Student: The target is a sigma-70 family RNA polymerase sigma factor from Bacillus, and the sequence may be only one domain of it. The binder is an antibody Fv, VH plus VL.
Target sequence: LEQSAISIQQGDIELQNALIEQYKPFVAKTVSSVCNRYIDEKDDEFSIGLIAFNEAIEKYSAEKGNSLLAFAELIIKRKVIDYIRKEARNAPT
Starting VH and VL: VH: EVQLQQSGTVLARPGASVKMSCEASGYTFTRYKMHWLKKRPGQGLEWIGTIFPYDGDTSYNQRFKGKAKLTAVTSTSTAYMELSSLTNEDSAVYYCTRFSYTIRTGKYDDYWGQGTTLTVSS VL: DIQMTQTTSSLSASLGDRVTISCRASQDLLYSLTWYQQKPDGTVKLLIYYADDLESGVPSRFSGSGSGTDYSLTISNLEQEDVANYFCQQNLFPPWTFGGGTKLEIK

In silico complex, binder last:
């Protein structure tokens, strides 16, 4: 997985698309852990998580000593939480 | 209206097992995670575990693995927690809770059962 | 495990006062911090989610603030009904952990 991220960072777009598709269940599960409800591809939260997963692949560095999935989990959670807080400020009552 | 109705007070002896319930109404039971918490007098809350009734998936606090077992019956919209090998340390109030956020509604939902008191006495 | 600390276990204040209750985490929570109120009768009510967002139906005299590892709950213009135990919870990573609580009394 980590070697795949390195190849993607070097421009392997076909591998990037395959990896994102393969890991959609991981994204859904991670987003569900924040929202505490059923999440599938139709949910706005899933789309936010998927963008975050792609960002994690692009920014991953093995020098930081964590796995790609551990790094991705944090990035997904941060992005979803940030979005929820932004939306909460606009929600009355 | 969302309601979580918990089963009544339990008196138990050390070494026994008990099974308590949390009956959900007012929402689609299978689409939301259910959490279980323990509260002892004079102490803070502890998270016991979470069950997702959609697929029965569970996660547990390591401190409660082997002590607590979470199940759900979707036909009756009821979550259950079984506590085994009871000791005085298990005397507490136990809550089921449902927390969730939905971007489309912008709503953070927080619902608690009324609590089930368990007393373990020798 | 993320440890949550509320160093003040009890607090005594007068009606109309402004009080601040602190909560510290052993690591950055990314604002994933919830405040609860437990009344003397045992009922629990969520006050603040994600550090500073007020739950619907909670009076505006309650507010949350903080970031990183340090968070606070502020109650302005204290009322008799605010006599309760207040505790924080992190919900970033399991196990979900709670502060030990701060019991607020009116003198």
């Amino acid at each position: 997985l980590e070697q795949s991220a390195i190849s993607i960072q070097q421009g392997d777009i076909e591998l990037q698309n395959a990896l994102i598709e393969q890991y959609k269940p991981f994204v859904a599960k991670t987003v569900s852990s924040v929202c505490n409800r059923y999440i599938d591809e139709k949910d706005d939260e899933f789309s936010i998580g998927l963008i975050a997963f792609n960002e994690a692949i692009e920014k991953y560095s093995a020098e930081k000593g964590n796995s790609l999935l551990a790094f991705a989990e944090l990035i997904i959670k941060r992005k979803v939480i940030d979005y929820i807080r932004k939306e909460a400020r606009n929600a009355p009552t | 209206e969302v309601q979580l109705q918990q089963s009544g007070t339990v008196l138990a002896r050390p070494g026994a097992s008990v099974k308590m319930s949390c009956e959900a109404s007012g929402y689609t039971f299978t689409r939301y995670k259910m959490h279980w918490l323990k509260k002892r007098p004079g102490q803070g809350l502890e998270w016991i575990g979470t069950i997702f009734p959609y697929d029965g998936d569970t996660s547990y606090n390591q401190r409660f693995k082997g002590k607590a077992k979470l199940t759900a019956v979707t036909s009756t919209s009821t979550a259950y927690m079984e506590l085994s090998s009871l000791t005085n340390e298990d005397s507490a109030v136990y809550y089921c809770t449902r927390f969730s956020y939905t971007i489309r509604t912008g709503k953070y939902d927080d619902y608690w059962g009324q609590g089930t008191t368990l007393t373990v006495s020798s | 495990d993320i440890q949550m600390t509320q160093t003040t276990s009890s607090l005594s204040a007068s009606l109309g006062d402004r009080v601040t209750i602190s909560c510290r985490a052993s690591q950055d929570l990314l604002y994933s911090l919830t405040w609860y109120q437990q009344k003397p009768d045992g009922t629990v009510k969520l006050l603040i989610y994600y550090a500073d967002d007020l739950e619907s139906g909670v009076p505006s005299r309650f507010s949350g603030s903080g970031s990183g590892t340090d968070y606070s709950l502020t109650i302005s213009n204290l009322e008799q009904e605010d006599v309760a135990n207040y505790f924080c919870q992190q919900n970033l990573f399991p196990p979900w952990t709670f502060g030990g609580g701060t019991k607020l009394e009116i003198k």
What does this protein do, and where does the Fv sit on it?

Tutor: Sigma factors guide bacterial RNA polymerase to promoters. Every structure and every binding effect we discuss is computed by scoring modelled interfaces; none is measured. Residues are numbered sequentially along each chain.

The site is a loop, target N36, R37 and Y38, flanked by helices. VH mostly covers the loop: R31 and K33 pair backbone to backbone with target Y38 and N36, F52 and Y54 lie against Y38, and Y101 and I103 reach target I84, E45 and Y83. VL mostly covers the helical stretch from target L74 to A88. There Y50 touches I81, I84 and R85, D52 forms a salt bridge with R85, and L92 and F93 meet K77. So the surface mixes greasy patches with many charges.

Student: The first candidate changes three VL residues: Y49→I, Y50→I and F93→I. Up, down or flat: how does this variant affect predicted binding?

Tutor: Down, by a plain margin, so the starting design remains the best design so far. Y49 touches target A88, and I49 touches nothing steadily. Y50, in CDR-L2, keeps target I84 and R85 but loses I81 and its backbone H-bond to R85. F93, in CDR-L3, loses L74 and K77. Isoleucine is smaller than either aromatic, which probably leaves these surfaces less well covered. The three mutations come together, so none can be blamed alone.

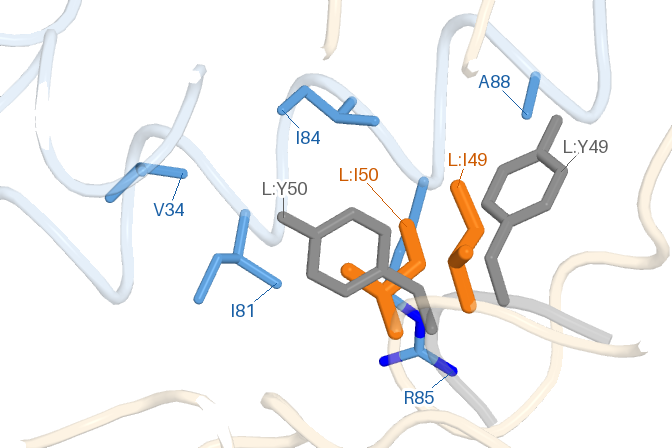
VL Y49→I and Y50→I near target V34, I81, I84, R85 and A88, with the old side chains gray, the new ones orange and the target blue. Here and below, any dashes link polar atoms that lie close in one sampled model; the text counts only contacts that most of the models share.

Student: Next is a single VH mutation in CDR-H2, F52→L. Is predicted binding to the target preserved, improved or reduced?

Tutor: Improved, plainly, and F52→L is carried forward. Both F52 and L52 rest against target Y38, so the direct contact hardly explains the gain. The changes appear elsewhere: VH D57 now forms a salt bridge with target K29, and the VL Y50 side chain H-bonds to the backbone of target V34. Perhaps the smaller leucine lets the Fv settle slightly differently, but that is an inference.

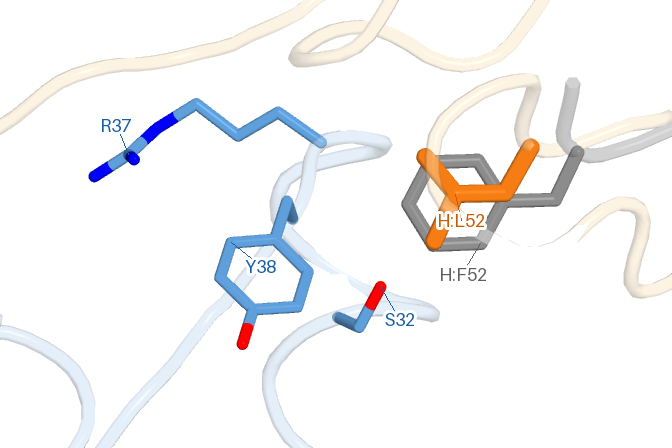
VH F52→L beside target S32, R37 and Y38.

Student: On that background, a candidate combines VH R31→H, L52→I and S100→R. Can you tell me whether it's predicted to improve or worsen binding?

Tutor: It worsens it, by a large margin, and the best design so far stands. Before the change, R31 pairs through its backbone with target Y38, L52 touches Y38, and S100 in CDR-H3 touches N36. Afterwards the model can't place the Fv on the target with any confidence, so there are no new contacts to interpret. One possible strain is S100→R, which puts a bulky, charged side chain where a small one sat, but the three mutations aren't separated.

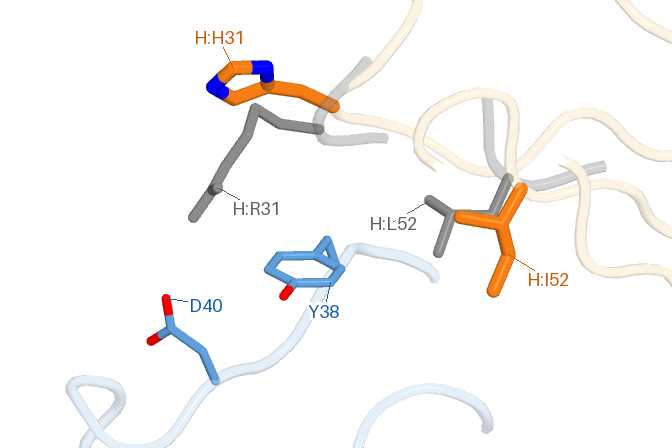
VH R31→H and L52→I near target Y38 and D40.

Student: Another VH trio: L52→Y, S100→I and R104→K. In which direction does it push predicted binding?

Tutor: Downward, and again by a lot, so nothing is carried forward. In the best design so far, L52 meets target Y38, S100 meets N36, and R104 forms a salt bridge with D44. The new complex has no trustworthy placement, so the loss can't be traced to particular contacts. R104→K at least keeps the positive charge, whereas the other two replace smaller side chains with larger ones. That extra bulk may matter.

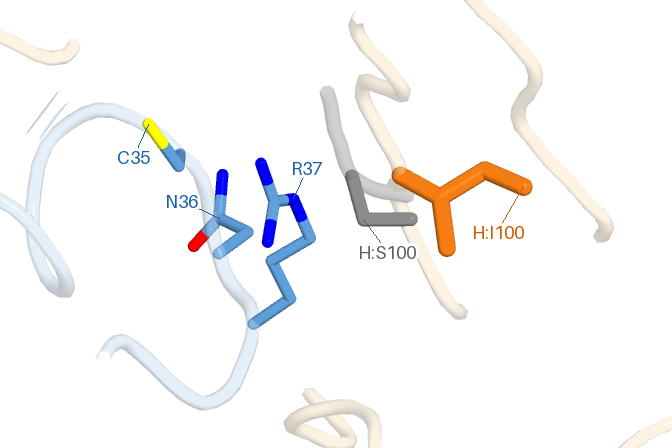
VH S100→I near target C35, N36 and R37.

Student: Now three CDR-H3 mutations: F99→N, Y101→F and I103→L. Would you categorise the set as affinity-enhancing, affinity-reducing or affinity-neutral, as predicted?

Tutor: Affinity-enhancing in the prediction, by a plain margin, and all three are kept. F99 only touches target N36, while N99 H-bonds to it; a polar side chain plausibly suits a polar partner. F101 keeps everything Y101 had: backbone H-bonds to C35 and R37, and contact with I84. L103 stays against D44 and E45, keeps its backbone H-bond to E45, and swaps Y83 for E87. There are costs too, since VH H35 and S100 lose their contacts with N36. The gain belongs to the set, not to one member.

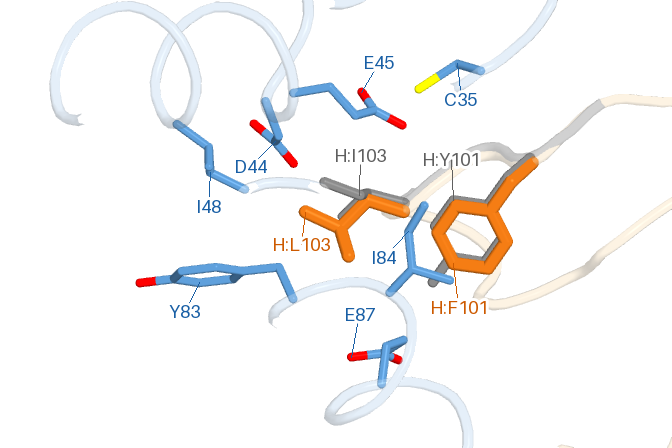
VH Y101→F and I103→L among target C35, D44, E45, I48, Y83, I84 and E87.

Student: Back to VL, with Y31→M, Y50→G and F93→M together. Which direction does predicted binding move?

Tutor: Downward, by a large margin, so the best design so far is unchanged. Y31 touches target R85, Y50 covers I81, I84 and R85 and H-bonds to R85 through its backbone, and F93 touches E73 and K77. With all three aromatics gone, the model finds no reliable placement. Glycine at 50 removes the whole side chain from the middle of that patch, which may hurt most, though this candidate can't prove it.

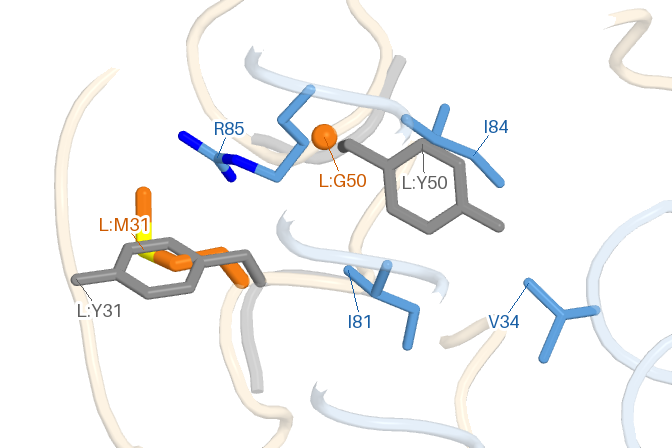
VL Y31→M and Y50→G near target V34, I81, I84 and R85.

Student: A mixed candidate: VH T102→S with VL D53→L and P94→L. Up, down or flat for predicted binding?

Tutor: Up, plainly, and all three mutations join the best design so far. VL L53 touches target R85 as well as A88, where D53 reached only A88; a greasy side chain plausibly suits the alanine better than an acid does. VH S102 gives up T102's H-bond to R37 and makes only slight contact there. VL residue 94 touches nothing before or after. Elsewhere, VH H35 H-bonds to N36, L103 regains Y83 and VL W96 reaches N36, while VL Y49 loses A88. The mutations aren't tested singly, so the credit is shared.

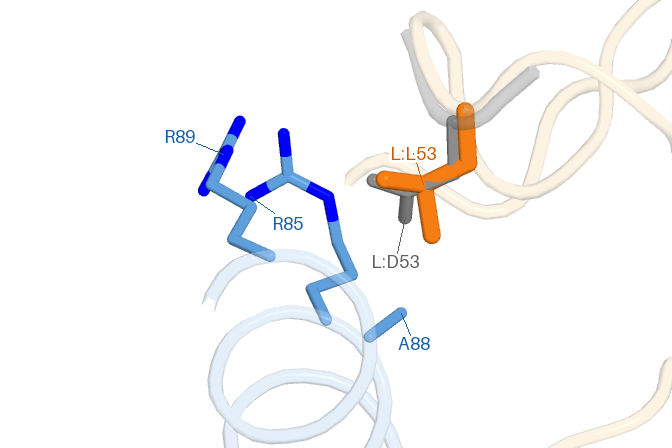
VL D53→L near target R85, A88 and R89.

Student: Then VH R31→G alone, in CDR-H1. Is predicted binding preserved, improved or reduced?

Tutor: Preserved, about the same, so R31 stays. The link to target Y38 runs backbone to backbone, and glycine keeps it. The arginine side chain sits near target R37, a like charge, so losing it probably costs little.

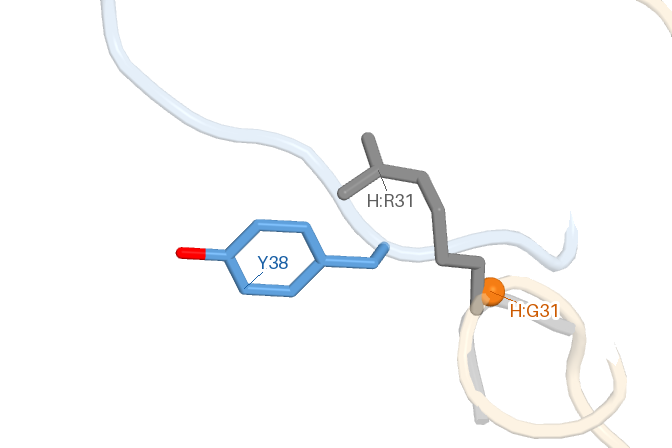
VH R31→G beside target Y38.

Student: What about VH T28→K and G106→L with VL L30→V? Does the trio improve or worsen predicted binding?

Tutor: Neither; it looks neutral, and it isn't carried forward. K28 finds no partner, L106 gains contact with target E87, and V30 still touches R78, as L30 does. VL D28 gains a salt bridge with R78 and Y50 an H-bond to the backbone of V34, but VH H35 loses N36. These gains and losses may roughly cancel.

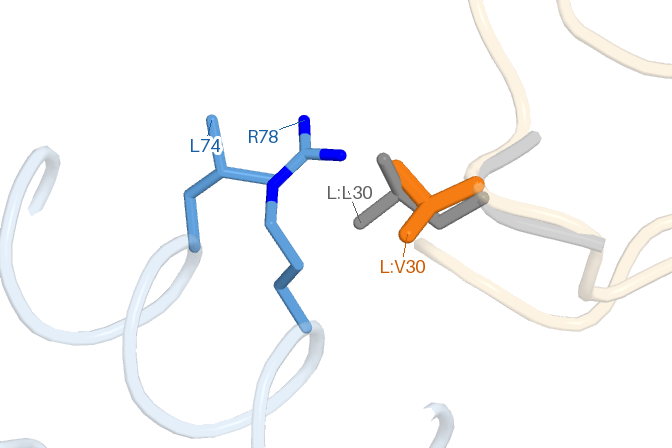
VL L30→V near target L74 and R78.

Student: And VL L30→V by itself, in CDR-L1? In which direction does it push predicted binding?

Tutor: Nowhere; it stays put, and L30 is retained. Both side chains are greasy and both touch target R78. The slightly smaller valine seems to do the same job.

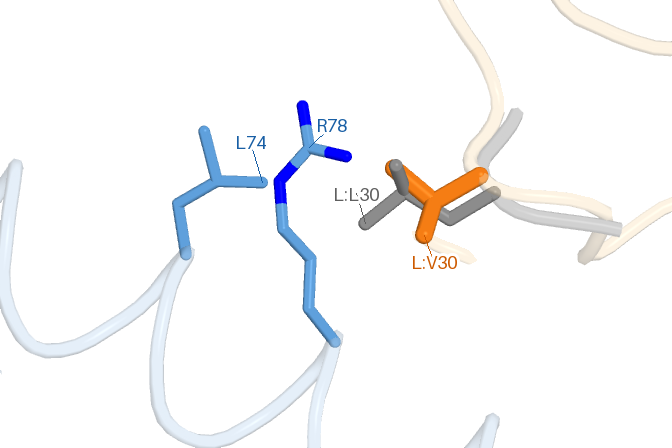
VL L30→V, on its own, near target L74 and R78.

Student: Combine it with VH T30→A and R31→G. Affinity-enhancing, affinity-reducing or affinity-neutral, by prediction?

Tutor: Affinity-neutral in the prediction, so the best design so far holds. VH residue 30 has no target contact either way, G31 keeps the backbone pairing with Y38, and V30 in VL keeps R78. With the contacts preserved, a flat result is unsurprising.

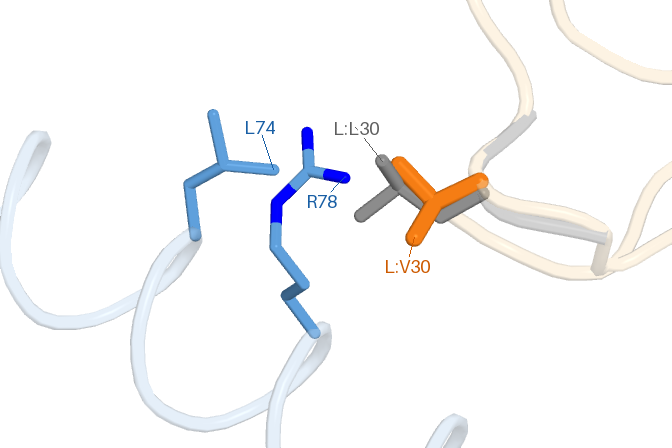
VL L30→V, from the candidate that also carries VH T30→A and R31→G, near target L74 and R78.

Student: Next, VH R31→N and F101→Y with VL F93→D. Which direction does predicted binding move?

Tutor: Nowhere; it stays flat, and none of the three is adopted. N31 keeps the backbone pairing with Y38. Y101 keeps I84 and the backbone H-bond to R37, and adds one with C35. VL D93 trades F93's contacts for a salt bridge with K77, but it sits near E73, a like charge. That attraction and repulsion may offset each other.

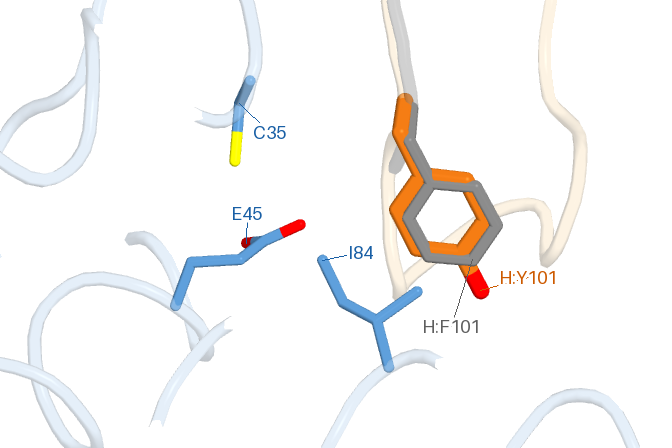
VH F101→Y near target C35, E45 and I84.

Student: VL L92→W, a single mutation in CDR-L3: up, down or flat in the predictions?

Tutor: Flat, so L92 stays. W92 keeps the backbone H-bond to target K77 and spreads onto L74 and I81. Its neighbour F93 pays for it, leaving E73 and K77 for L74. The larger ring system may simply displace one contact as it makes another.

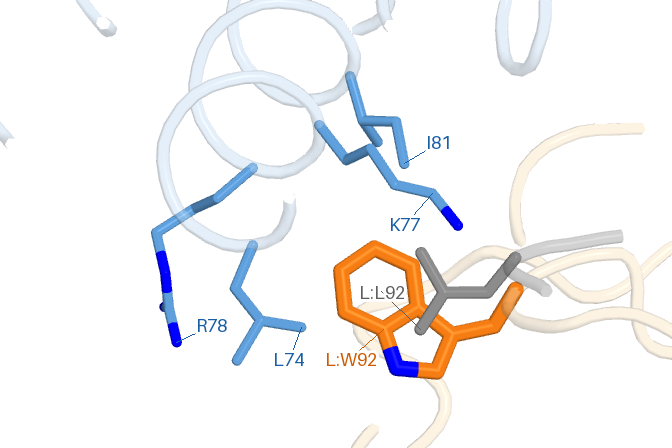
VL L92→W near target L74, K77, R78 and I81.

Student: And VH R104→K alone? Is predicted binding preserved, improved or reduced?

Tutor: Preserved, so R104 remains. In the current best design so far, R104 no longer holds target D44, and neither it nor K104 makes a lasting contact. The charge is the same too, so little should change.

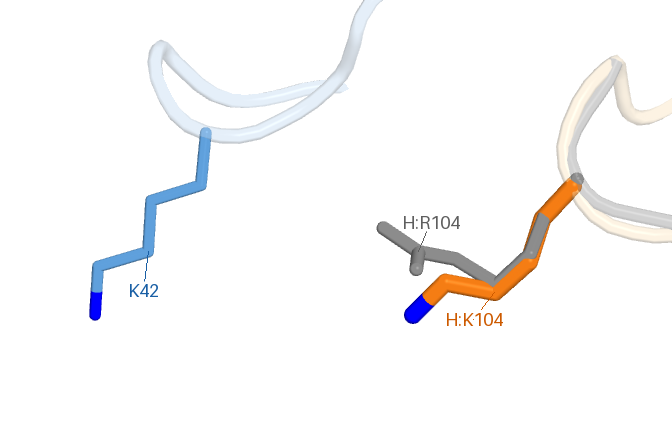
VH R104→K near target K42.

Student: Now VH R31→A with VL Y50→R and D52→T. Does this improve or worsen predicted binding?

Tutor: It worsens it, plainly, and the best design so far survives. VH A31 keeps its backbone pairing with Y38. VL R50 keeps I81, R85 and the backbone H-bond to R85, and its side chain H-bonds to the backbone of V34, but I84 is lost. D52 holds both R85 and R89 in salt bridges; T52 manages only an H-bond to R85. Adding a positive charge and removing a negative one beside target arginines is a likely cause, though the VL mutations aren't separated.

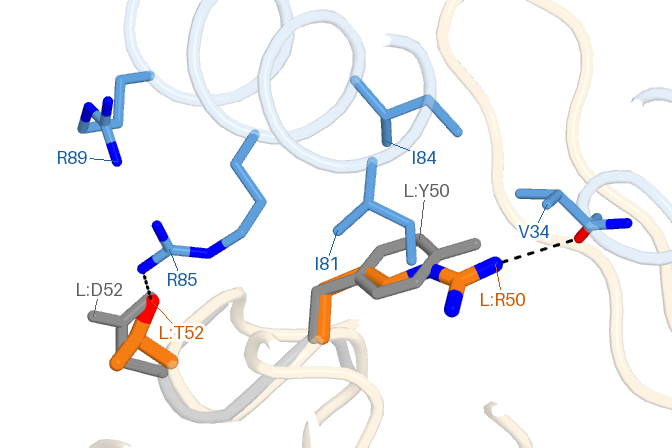
VL Y50→R and D52→T near target V34, I81, I84, R85 and R89.

Student: A candidate with VH L52→F and N99→Y plus VL F93→G: in which direction does it push predicted binding?

Tutor: Downward, by a plain margin, so it is set aside. F52 still touches target Y38. Y99 loses the H-bond to N36 and only grazes C35 and N36, and G93 has almost nothing left to offer K77. VH H35 also loses N36 and VL L92 loses its side-chain contact with K77, while S100 gains N36. Less polar pairing and a missing side chain plausibly add up, but the shares are unknown.

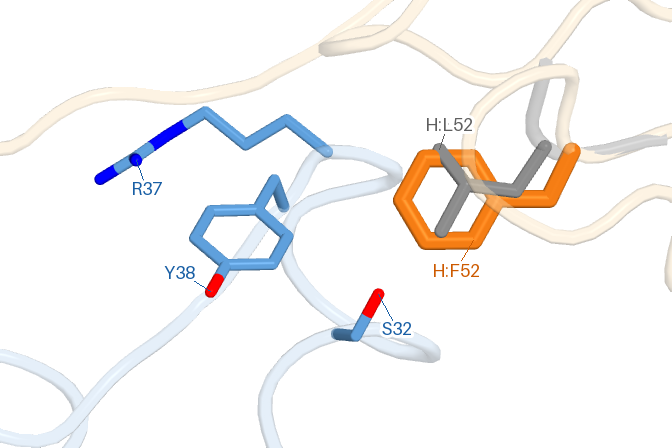
VH L52→F near target S32, R37 and Y38.

Student: And VH G56→D and N99→E with VL W96→L? How would you categorise the predicted effect on affinity?

Tutor: Affinity-neutral in the prediction, so the best design so far is kept. D56 touches nothing, E99 loses the H-bond to N36 and only skims C35 and N36, and L96 loses W96's contact with N36. VL Y50 gains an H-bond to the backbone of V34. The contacts lost outnumber those gained, so they don't really explain the flat result.

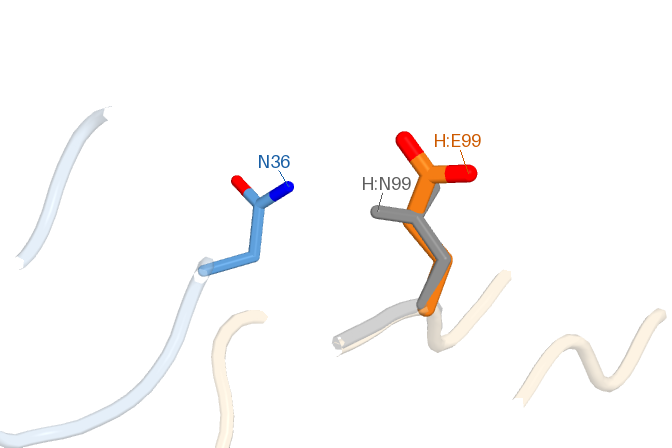
VH N99→E near target N36.

Student: So which design comes out on top?

Tutor: The one carrying VH F52→L, F99→N, Y101→F, T102→S and I103→L, with VL D53→L and P94→L. It is predicted to bind far better than the start, with a confidently modelled interface, though whether it really binds is unknown.
Final VH and VL: VH: EVQLQQSGTVLARPGASVKMSCEASGYTFTRYKMHWLKKRPGQGLEWIGTILPYDGDTSYNQRFKGKAKLTAVTSTSTAYMELSSLTNEDSAVYYCTRNSFSLRTGKYDDYWGQGTTLTVSS VL: DIQMTQTTSSLSASLGDRVTISCRASQDLLYSLTWYQQKPDGTVKLLIYYADLLESGVPSRFSGSGSGTDYSLTISNLEQEDVANYFCQQNLFLPWTFGGGTKLEIK

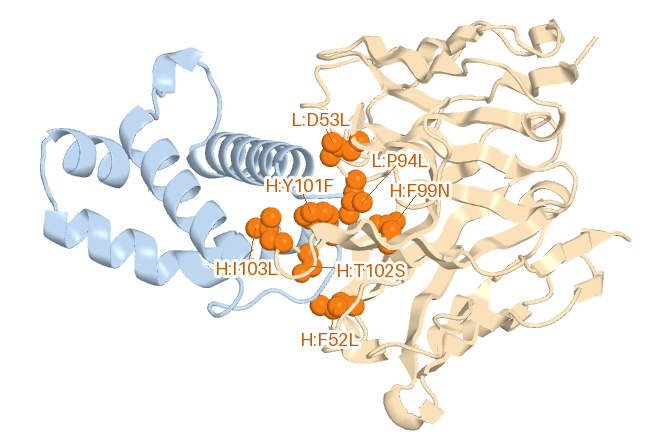
The whole final complex, with the target pale blue, the binder pale orange and the side chains that differ from the start shown as orange spheres.

Student: What, then, does this target want from a binder?

Tutor: On the loop, the predictions favor leucine at VH 52 against target Y38; that gain is isolated, while isoleucine, tyrosine and phenylalanine appear only in losing groups. VH 31 works through its backbone, so glycine can replace arginine there. At VH 101, phenylalanine and tyrosine both look acceptable for I84. Leucine at VH 103 and asparagine at VH 99 come in with a winning group, but the asparagine isn't proven essential, since glutamate sits in a neutral one.

On the helices, keep VL Y50 over I81, I84 and R85: isoleucine, glycine and arginine all appear in losing groups. Keep an acid at VL 52 for R85 and R89, and favor a greasy residue at VL 53 near A88, both with the doubt that comes from grouped mutations. VL 30 accepts leucine or valine, and VL 92 leucine or tryptophan. VL 93 is less clear: isoleucine, methionine and glycine sit in losing groups, yet aspartate sits in a neutral one.

What to avoid is stripping several VL aromatics at once, placing positive charge beside the target's arginines, and, more tentatively, bulk at VH 100.